The target was a GNAT family N-acetyltransferase from Eubacteriales, and the sequence used may represent one domain of it.

Target sequence: MKIKKLTKKHTDDALTLCLDVFLQFEAPDYTEEGVEEFRNTLGNADFVKNLRLYGAFENDELAGVLATRDTNHISLFFVKAEYQRRGIGKRLFLHMLKDCDCKEFTVNSSPYAVEIYRHLGFNETDTEQTTNGIRYTPMKYSQ

Starting minibinder sequence: GRITLLELAKLPGMTPEDRRLLARFYLKASRNPNISSEEIQEIAREFAEVIRNAKGMSPEERREAMERIRERMRALLSQ

In silico complex, binder last:
Amino acid sequence: MKIKKLTKKHTDDALTLCLDVFLQFEAPDYTEEGVEEFRNTLGNADFVKNLRLYGAFENDELAGVLATRDTNHISLFFVKAEYQRRGIGKRLFLHMLKDCDCKEFTVNSSPYAVEIYRHLGFNETDTEQTTNGIRYTPMKYSQ
Amino acid sequence: GRITLLELAKLPGMTPEDRRLLARFYLKASRNPNISSEEIQEIAREFAEVIRNAKGMSPEERREAMERIRERMRALLSQ
Repeated sequence: MKIKKLTKKHTDDALTLCLDVFLQFEAPDYTEEGVEEFRNTLGNADFVKNLRLYGAFENDELAGVLATRDTNHISLFFVKAEYQRRGIGKRLFLHMLKDCDCKEFTVNSSPYAVEIYRHLGFNETDTEQTTNGIRYTPMKYSQ
Repeated sequence: GRITLLELAKLPGMTPEDRRLLARFYLKASRNPNISSEEIQEIAREFAEVIRNAKGMSPEERREAMERIRERMRALLSQ
């Protein structure tokens, strides 16, 4: 398995992976409006151009994606179903930590992902909120 | 008749390959200002019809139907 910072040529595949995994595991906890809002966000050029993307590759296949914006905010964090439970998510996270010289990181976690982030060492900073049909829980990691 | 992306993703008979195709189409269509929401809906309804009728199709019939959808998606995305 290889983890690297992604370039423009990988962006479409990375975002497709994110939407695919979102539809499979996270969308059931959202309203139709929330699913459309997520899709529109991934299609928004301003959102996309401000992402720092990391990819995990297994046998030259993209297996997982982690993206940050504003230096230390996790905006996307998805691993393909067939590659889950193999530590790929943790390896992506640790790679990002080493690449970013920051002491704190934040995320707005889906209901599905709260326990995953908690196991990585994130703690909730507020209760679950809903905006535009998207349910999320703000969480923070401190080194 | 509109069908949402959430409704599509939940259809019984949706394979992982079908879901990935759907995700790729919706993502690319979102970034193309020449594609109307009604044009997306026409593709969505055809996609849903194939998935809903999949039990009555041979594997080859299903593959051919999905290939026709891919061709329509490609044509739409190229405008």

Nothing was tested in the laboratory: all structures and all effects on binding are model predictions.

## Round 1: L27R

L27R was predicted to bind far more weakly than the starting design, which remained the baseline. Leu27, on the binder's second helix, had nestled against the target's Leu15, Thr16, Leu19 and Leu42. With arginine there, the model could not place the binder reliably, so no new contacts could be read. The likely problem was a charged group forced into a largely hydrophobic patch, with no acidic partner to offset the loss of water.

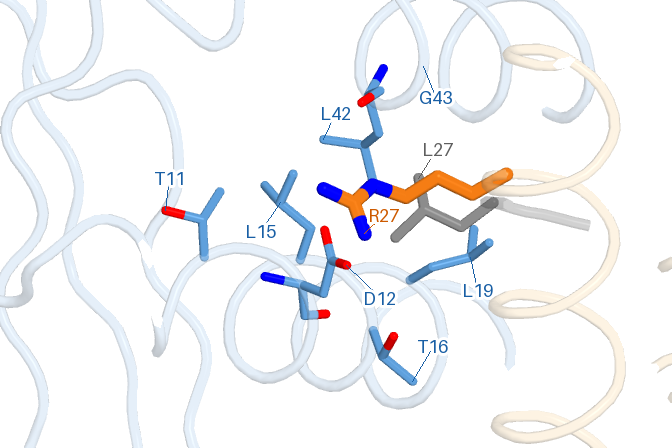
L27R overlaid on the earlier design's pose, with the old side chain gray, the new one orange and target residues, including Leu15, Thr16, Leu19 and Leu42, blue. These views use one predicted model apiece and draw its polar contacts as dashes; the discussion ignores those that don't recur across predictions.

## Round 2: T4H+L5F+A23H+R24Y

T4H+L5F+A23H+R24Y underperformed the baseline in silico by a wide margin. Binder Leu5, in the first helix, had rested on the target's Leu23, Val35 and Arg39, whereas phenylalanine only grazed Arg39. In the preceding loop, His4 gave up threonine's contact with target Glu32 for a faint one with Glu36. On the second helix, His23 kept target Leu19 but lost Asp20, and Tyr24 lay against target Asp12 instead of reaching Asp13 and Thr16.

Binder Leu6 and Ala9 also lost contacts, despite gains along the second helix. This suggests that the first helix had been dislodged, though no single substitution could be blamed.

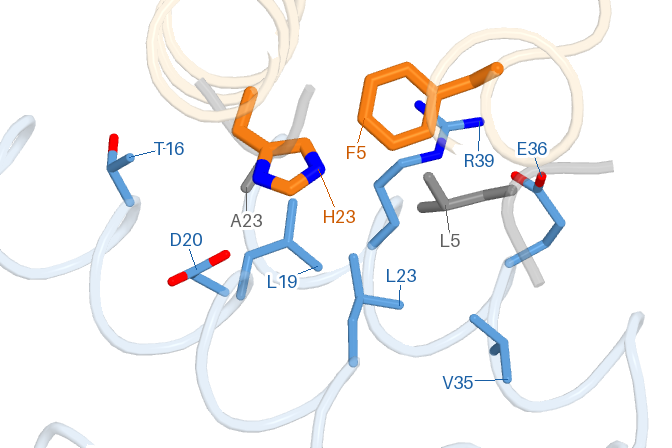
A23H and L5F, shown with target residues including Leu19, Asp20, Leu23, Val35 and Arg39.

## Round 3: R19K

Predicted binding was sharply reduced by R19K. Arg19, on the binder's second helix, had lain against the target's Asp20 and Gln24, and lysine retained only Gln24. Lysine keeps the positive charge but lacks arginine's broad, flat guanidinium group. Even so, this small change in contacts did not account for so large a drop.

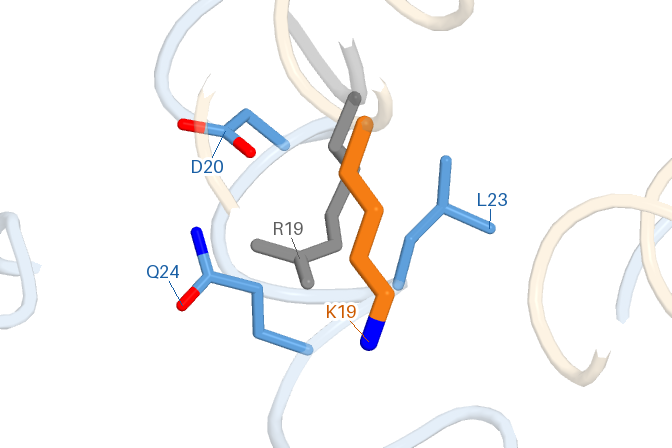
R19K beside target Asp20, Leu23 and Gln24.

## Round 4: R19H

With R19H, predicted binding was essentially unchanged, and the baseline kept arginine. Histidine, like lysine, touched target Gln24 and lost Asp20. Elsewhere, binder Leu5 came away from target Val35, and binder Arg24 from target Thr16. Since histidine shed the Asp20 contact at no evident cost, that loss alone could not explain the lysine result.

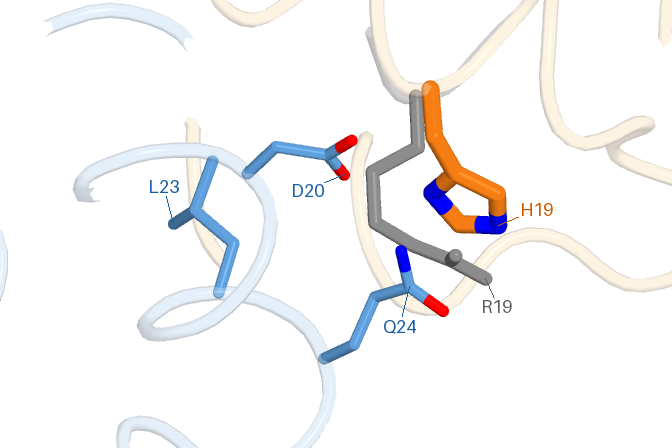
R19H with the target's Asp20, Leu23 and Gln24.

## Round 5: Y26A+N53A+P59K+R68K

Y26A+N53A+P59K+R68K performed about as well as the baseline in silico and was not kept. Tyr26, on the binder's second helix, had leaned against target Arg39, while alanine only brushed Arg39 and Leu19. Binder position 53 in the third helix and positions 59 and 68 in the fourth had no lasting contact with the target before or after. The aromatic ring therefore appeared dispensable, unless the other substitutions masked its loss.

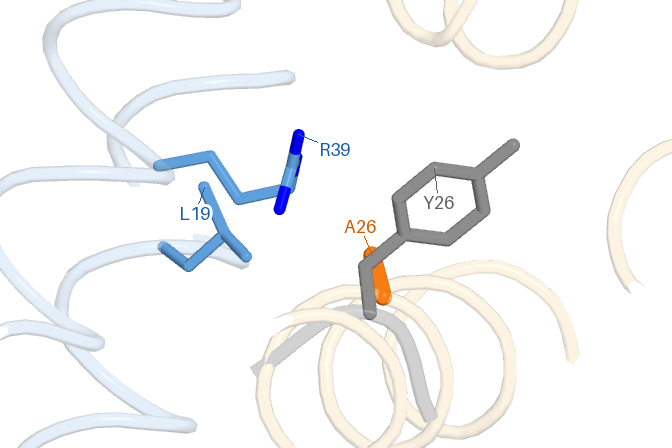
Y26A near target Leu19 and Arg39.

## Round 6: K28N

K28N left predicted binding about where it was, so the baseline stood. Lys28, on the binder's second helix, had only skimmed target Asp12, and the shorter, neutral asparagine made no consistent contact. Binder Leu5 also lost touch with target Arg39. A lysine so loosely engaged probably had little to contribute.

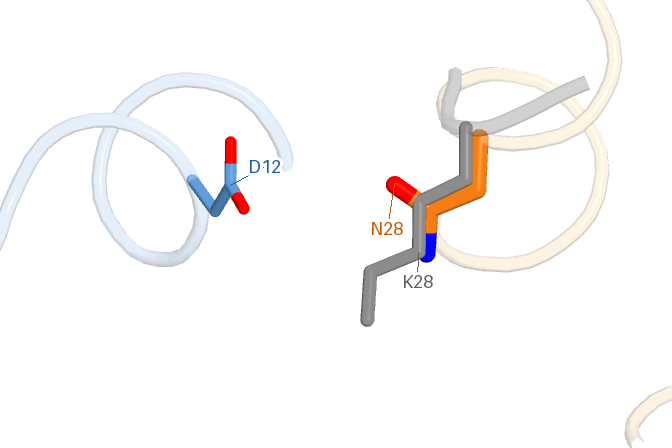
K28N and target Asp12.

## Round 7: I40L

I40L was expected to enhance affinity and became the new baseline. Ile40, in the binder's third helix, had made no persistent contact with the target, and leucine only just reached target Arg39. Binder Tyr26, however, gained a backbone hydrogen bond to that arginine. Leucine branches farther from the backbone than isoleucine and generally suits helices better, so it may have acted indirectly by settling the binder around Arg39.

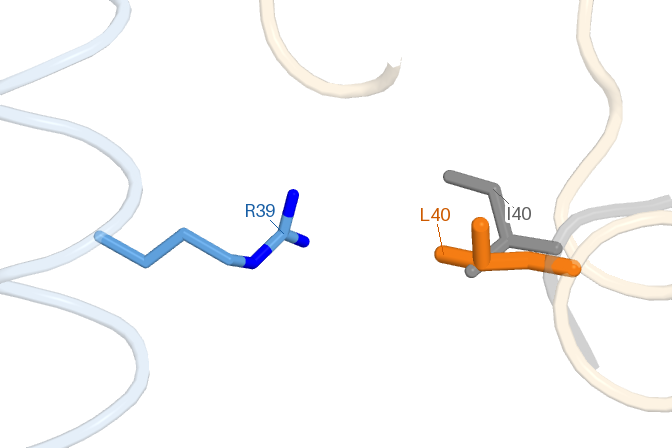
I40L alongside target Arg39.

## Round 8: A9L

The model judged A9L much less likely to bind than the baseline. Ala9, in the binder's first helix, sat against target Leu23. Leucine touched the same residue without finding another partner, and binder Arg20 lost its packing against target Asp20. The contacts said little about the size of the penalty, but a plausible reading is that alanine already filled the available space.

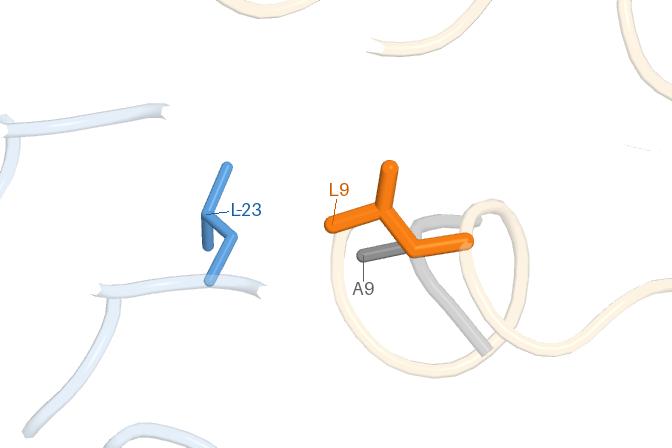
A9L next to target Leu23.

## Round 9: A29S

Predicted binding improved with A29S, which joined I40L in the baseline. Ala29, on the binder's second helix, had not engaged the target, but serine formed a hydrogen bond to target Arg39. A small hydroxyl can accept a bond from a guanidinium group while adding little bulk, which probably explains the gain.

The improvement came despite losses along the same helix: binder Arg19 gave up a hydrogen bond to target Gln24, and binder Arg20 and Arg24 no longer rested against target Asp20 and Thr16, respectively.

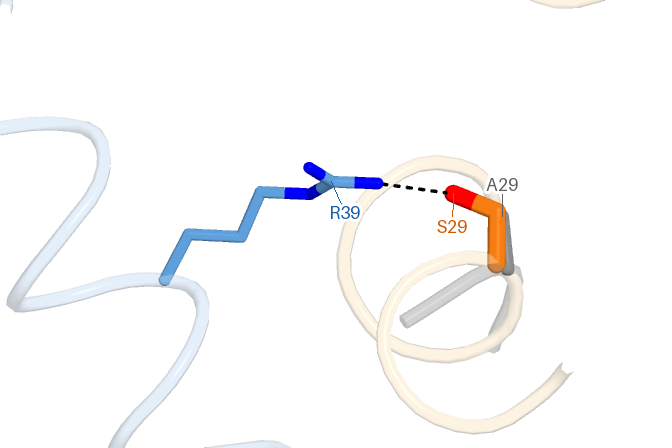
A29S with target Arg39.

## Round 10: S29T

S29T made no appreciable difference to predicted binding, and serine stayed. Threonine preserved the hydrogen bond to target Arg39, while neighboring binder Lys28 picked up a salt bridge with target Asp12. The result fitted the idea that the hydroxyl was what mattered at position 29, with room to spare for a methyl group.

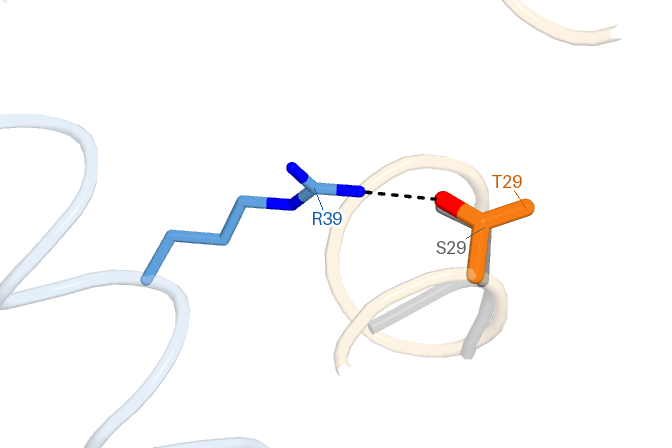
S29T beside target Arg39.

## Round 11: E7N

Predicted affinity held level with E7N, which was not carried forward. Glu7, in the binder's first helix, lay near the similarly charged target Glu32. Asparagine removed that pairing and kept only a glancing contact, while binder Arg20 lost a salt bridge to target Glu82. Either the repulsion was mild, as it often is between exposed side chains, or the two effects offset each other.

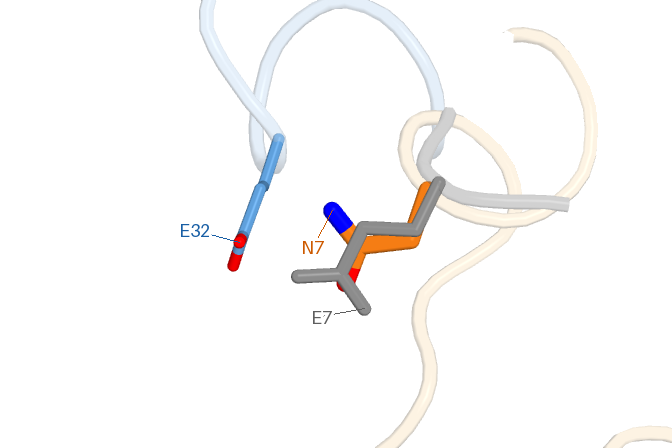
E7N near target Glu32.

## Round 12: R19K

R19K, now made on the baseline carrying I40L+A29S, left predicted binding roughly unchanged and was not adopted. By this stage binder Arg19 rested only against target Gln24, and lysine did the same. The contrast with round 3 suggests that the substitution's effect depended on the rest of the binder, although the contacts did not establish why.

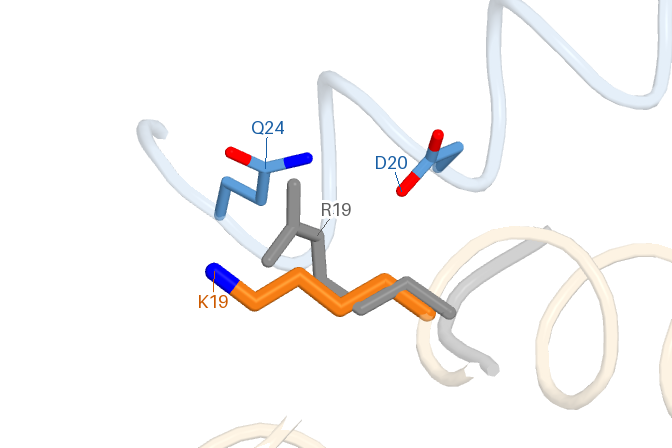
R19K shown with target Asp20 and Gln24.

## Round 13: K28R

By the model, K28R was about as likely to bind as the baseline, which kept lysine. Arginine turned a marginal contact with target Asp12 into a salt bridge. Binder Arg24 also paired with Asp12 and regained target Thr16. These additions brought no evident benefit, perhaps because exposed charges gain little by trading water for one another.

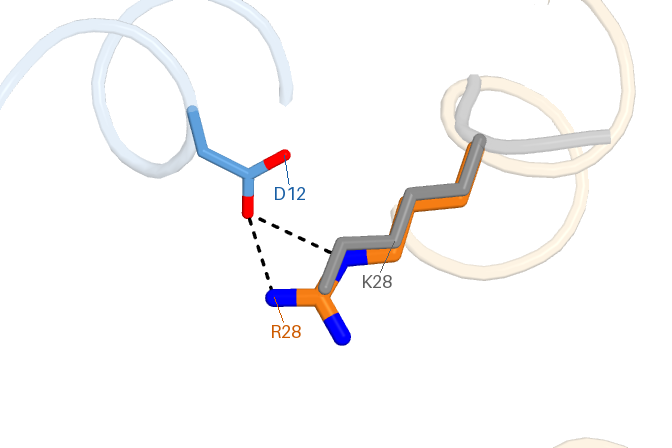
K28R with target Asp12.

## Round 14: A23D

A23D was expected to reduce affinity severely. Ala23, on the binder's second helix, fitted against the target's Leu19 and Asp20. Aspartate kept both neighbors, which put its carboxylate beside a hydrophobic side chain and close to another negative charge. Binder Leu6, Arg19 and Arg20 also lost their respective contacts with target Val35, Gln24 and Glu82. Repulsion and crowding at a close approach between the proteins were the probable causes.

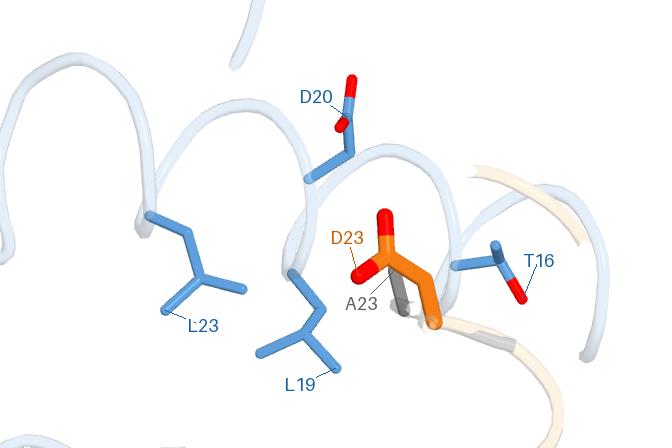
A23D among target Thr16, Leu19, Asp20 and Leu23.

## Round 15: D18E+R20E+Q41N+E67D

D18E+R20E+Q41N+E67D outperformed the baseline in silico, and all four substitutions were carried forward. Only position 20, on the binder's second helix, engaged the target. Arg20 had formed salt bridges with target Asp20 and Glu82 but also sat near the positive Lys80. Glutamate gave up those bridges and only lightly touched target Thr16 and Asp20, while binder Arg24 recovered its contact with Thr16.

Binder positions 18, 41 and 67, in the second, third and fourth helices, stayed clear of the target. Relief of repulsion from Lys80 may have helped, as may changes within the binder, but no substitution was tested alone.

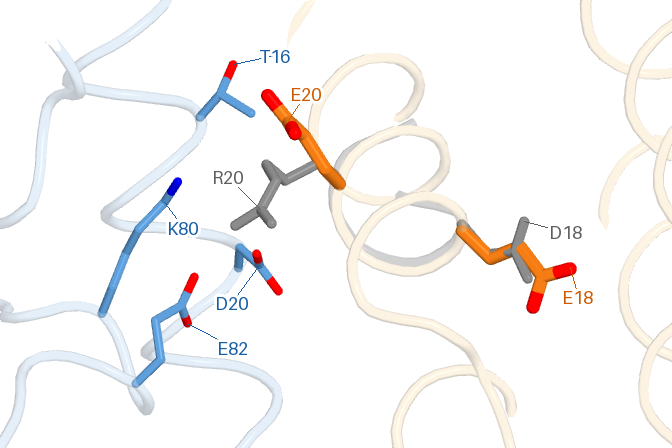
R20E and D18E, drawn with target Thr16, Asp20, Lys80 and Glu82.

## Round 16: R24N

R24N neither improved nor reduced predicted binding to any real extent, and the baseline was retained. Arg24, on the binder's second helix, had formed a salt bridge with target Asp13 and lain across Thr16. Asparagine replaced these with a hydrogen bond to Thr16. The charge pair thus seemed optional, at least with a short polar side chain in its place.

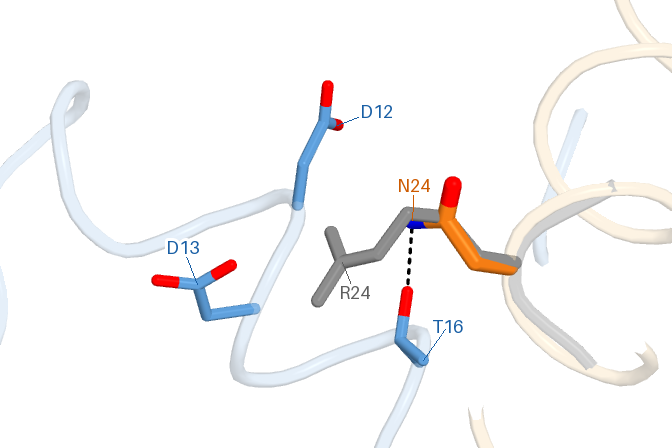
R24N with target Asp12, Asp13 and Thr16.

## Round 17: T4R+A23L+L27Y+K28R

The variant T4R+A23L+L27Y+K28R was predicted to bind much more weakly than the baseline. Binder Arg4 stayed against target Glu32, and Arg28 merely grazed target Asp12, much as their predecessors had. On the binder's second helix, Leu23 kept target Asp20 but lost Leu19, while Tyr27 kept target Leu15 and Leu42 but exchanged Thr16 for Asp12. Binder Leu5, Leu6 and Arg24 lost target Arg39, Val35 and Thr16, respectively.

K28R had been neutral alone on an earlier baseline. Extra bulk at positions 23 and 27 was a likelier cause, though neither substitution was isolated.

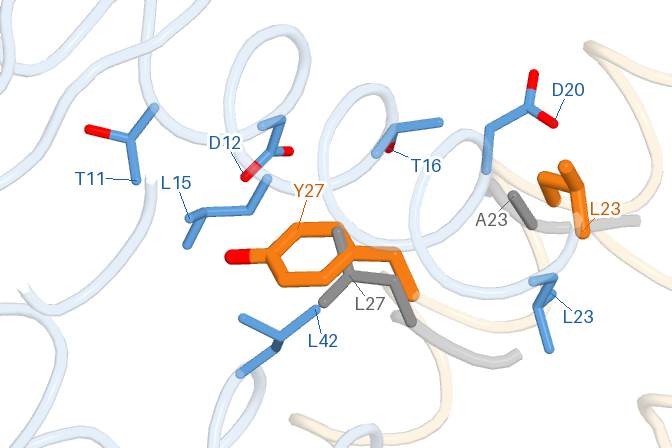
L27Y and A23L amid target residues including Asp12, Leu15, Thr16, Asp20 and Leu42.

## Round 18: L6N+R24A+Y26W+L40F

A large fall in predicted affinity followed L6N+R24A+Y26W+L40F. Leu6, in the binder's first helix, had been seated against target Ala27, Glu32 and Val35. The polar asparagine made only faint contact with these and with Tyr30 and Thr31. Binder Ala24 lost the salt bridge to target Asp13 and scarcely reached Thr16, which binder Leu27 also left.

Binder Trp26 preserved tyrosine's packing and backbone hydrogen bond with target Arg39, but Phe40 lost leucine's light touch there. A new salt bridge from binder Glu20 to target Lys80 did not compensate. Weaker hydrophobic packing at position 6 was a reasonable suspect, but the four effects could not be separated.

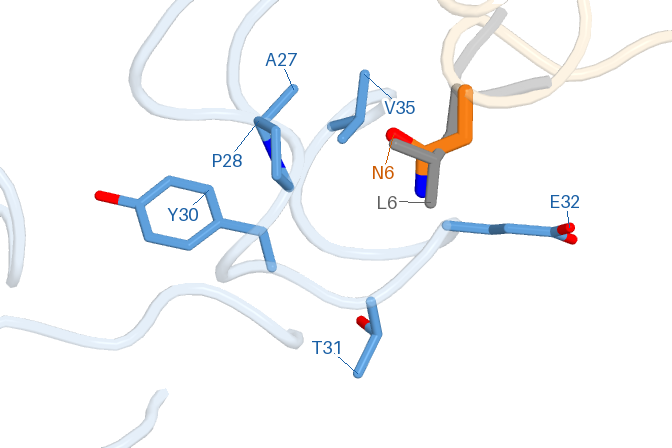
L6N surrounded by target Ala27, Pro28, Tyr30, Thr31, Glu32 and Val35.

## Round 19: R24H

Predicted binding was effectively unchanged by R24H, so arginine stayed. Histidine lost the salt bridge to target Asp13 and kept only a slight contact with Thr16, while binder Lys28 formed a salt bridge with target Asp12. As with asparagine, the Asp13 pairing appeared replaceable, although the new bridge may have covered some of the loss.

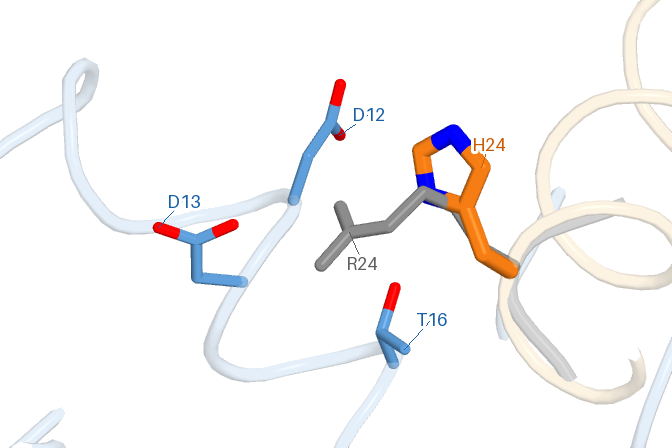
R24H near target Asp12, Asp13 and Thr16.

## The best design and what the target favors

The best design came from round 15. It carried D18E+R20E+A29S+I40L+Q41N+E67D and was predicted to bind far more tightly than the starting design, with a confidently modelled interface.

Final sequence: GRITLLELAKLPGMTPEERELLARFYLKSSRNPNISSEELNEIAREFAEVIRNAKGMSPEERREAMDRIRERMRALLSQ

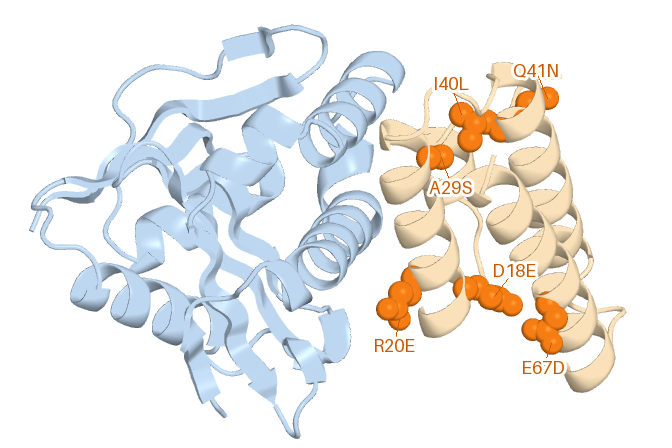
The whole final complex, with the target pale blue, the binder pale orange and side chains that differ from the start shown as orange spheres.

The predictions favored a close, mostly hydrophobic fit by the binder's first two helices. Leucine suited binder position 27, against target Leu15, Thr16 and Leu42. Alanine suited position 23, against target Leu19 and Asp20, and position 9, against target Leu23. Arginine at 27, aspartate at 23 and leucine at 9 were each very costly alone and are best avoided. Binder Leu5 and Leu6, covering the target surface around Leu23, Ala27 and Val35, also look worth keeping, though they were changed only in combinations.

Target Arg39 was the polar partner most clearly linked to predicted gains. The model favored a small hydroxyl side chain, serine or threonine, at binder position 29, and leucine over isoleucine at position 40. Binder Tyr26 and Ser30 also lay against Arg39, although the tyrosine ring did not appear essential.

Charged positions around the edge were more forgiving. Binder positions 7, 24 and 28 accepted neutral polar residues, and extra salt bridges to target Asp12 brought no predicted gain. Glutamate at binder position 20 was favored only as part of a group, and lysine at 19 depended on the background. Binder Arg31, paired with target Asp12, was never varied. Overall, the predictions favor preserving the snug leucine and alanine contacts and offering Arg39 hydrogen bonds over adding bulk or more charge pairs.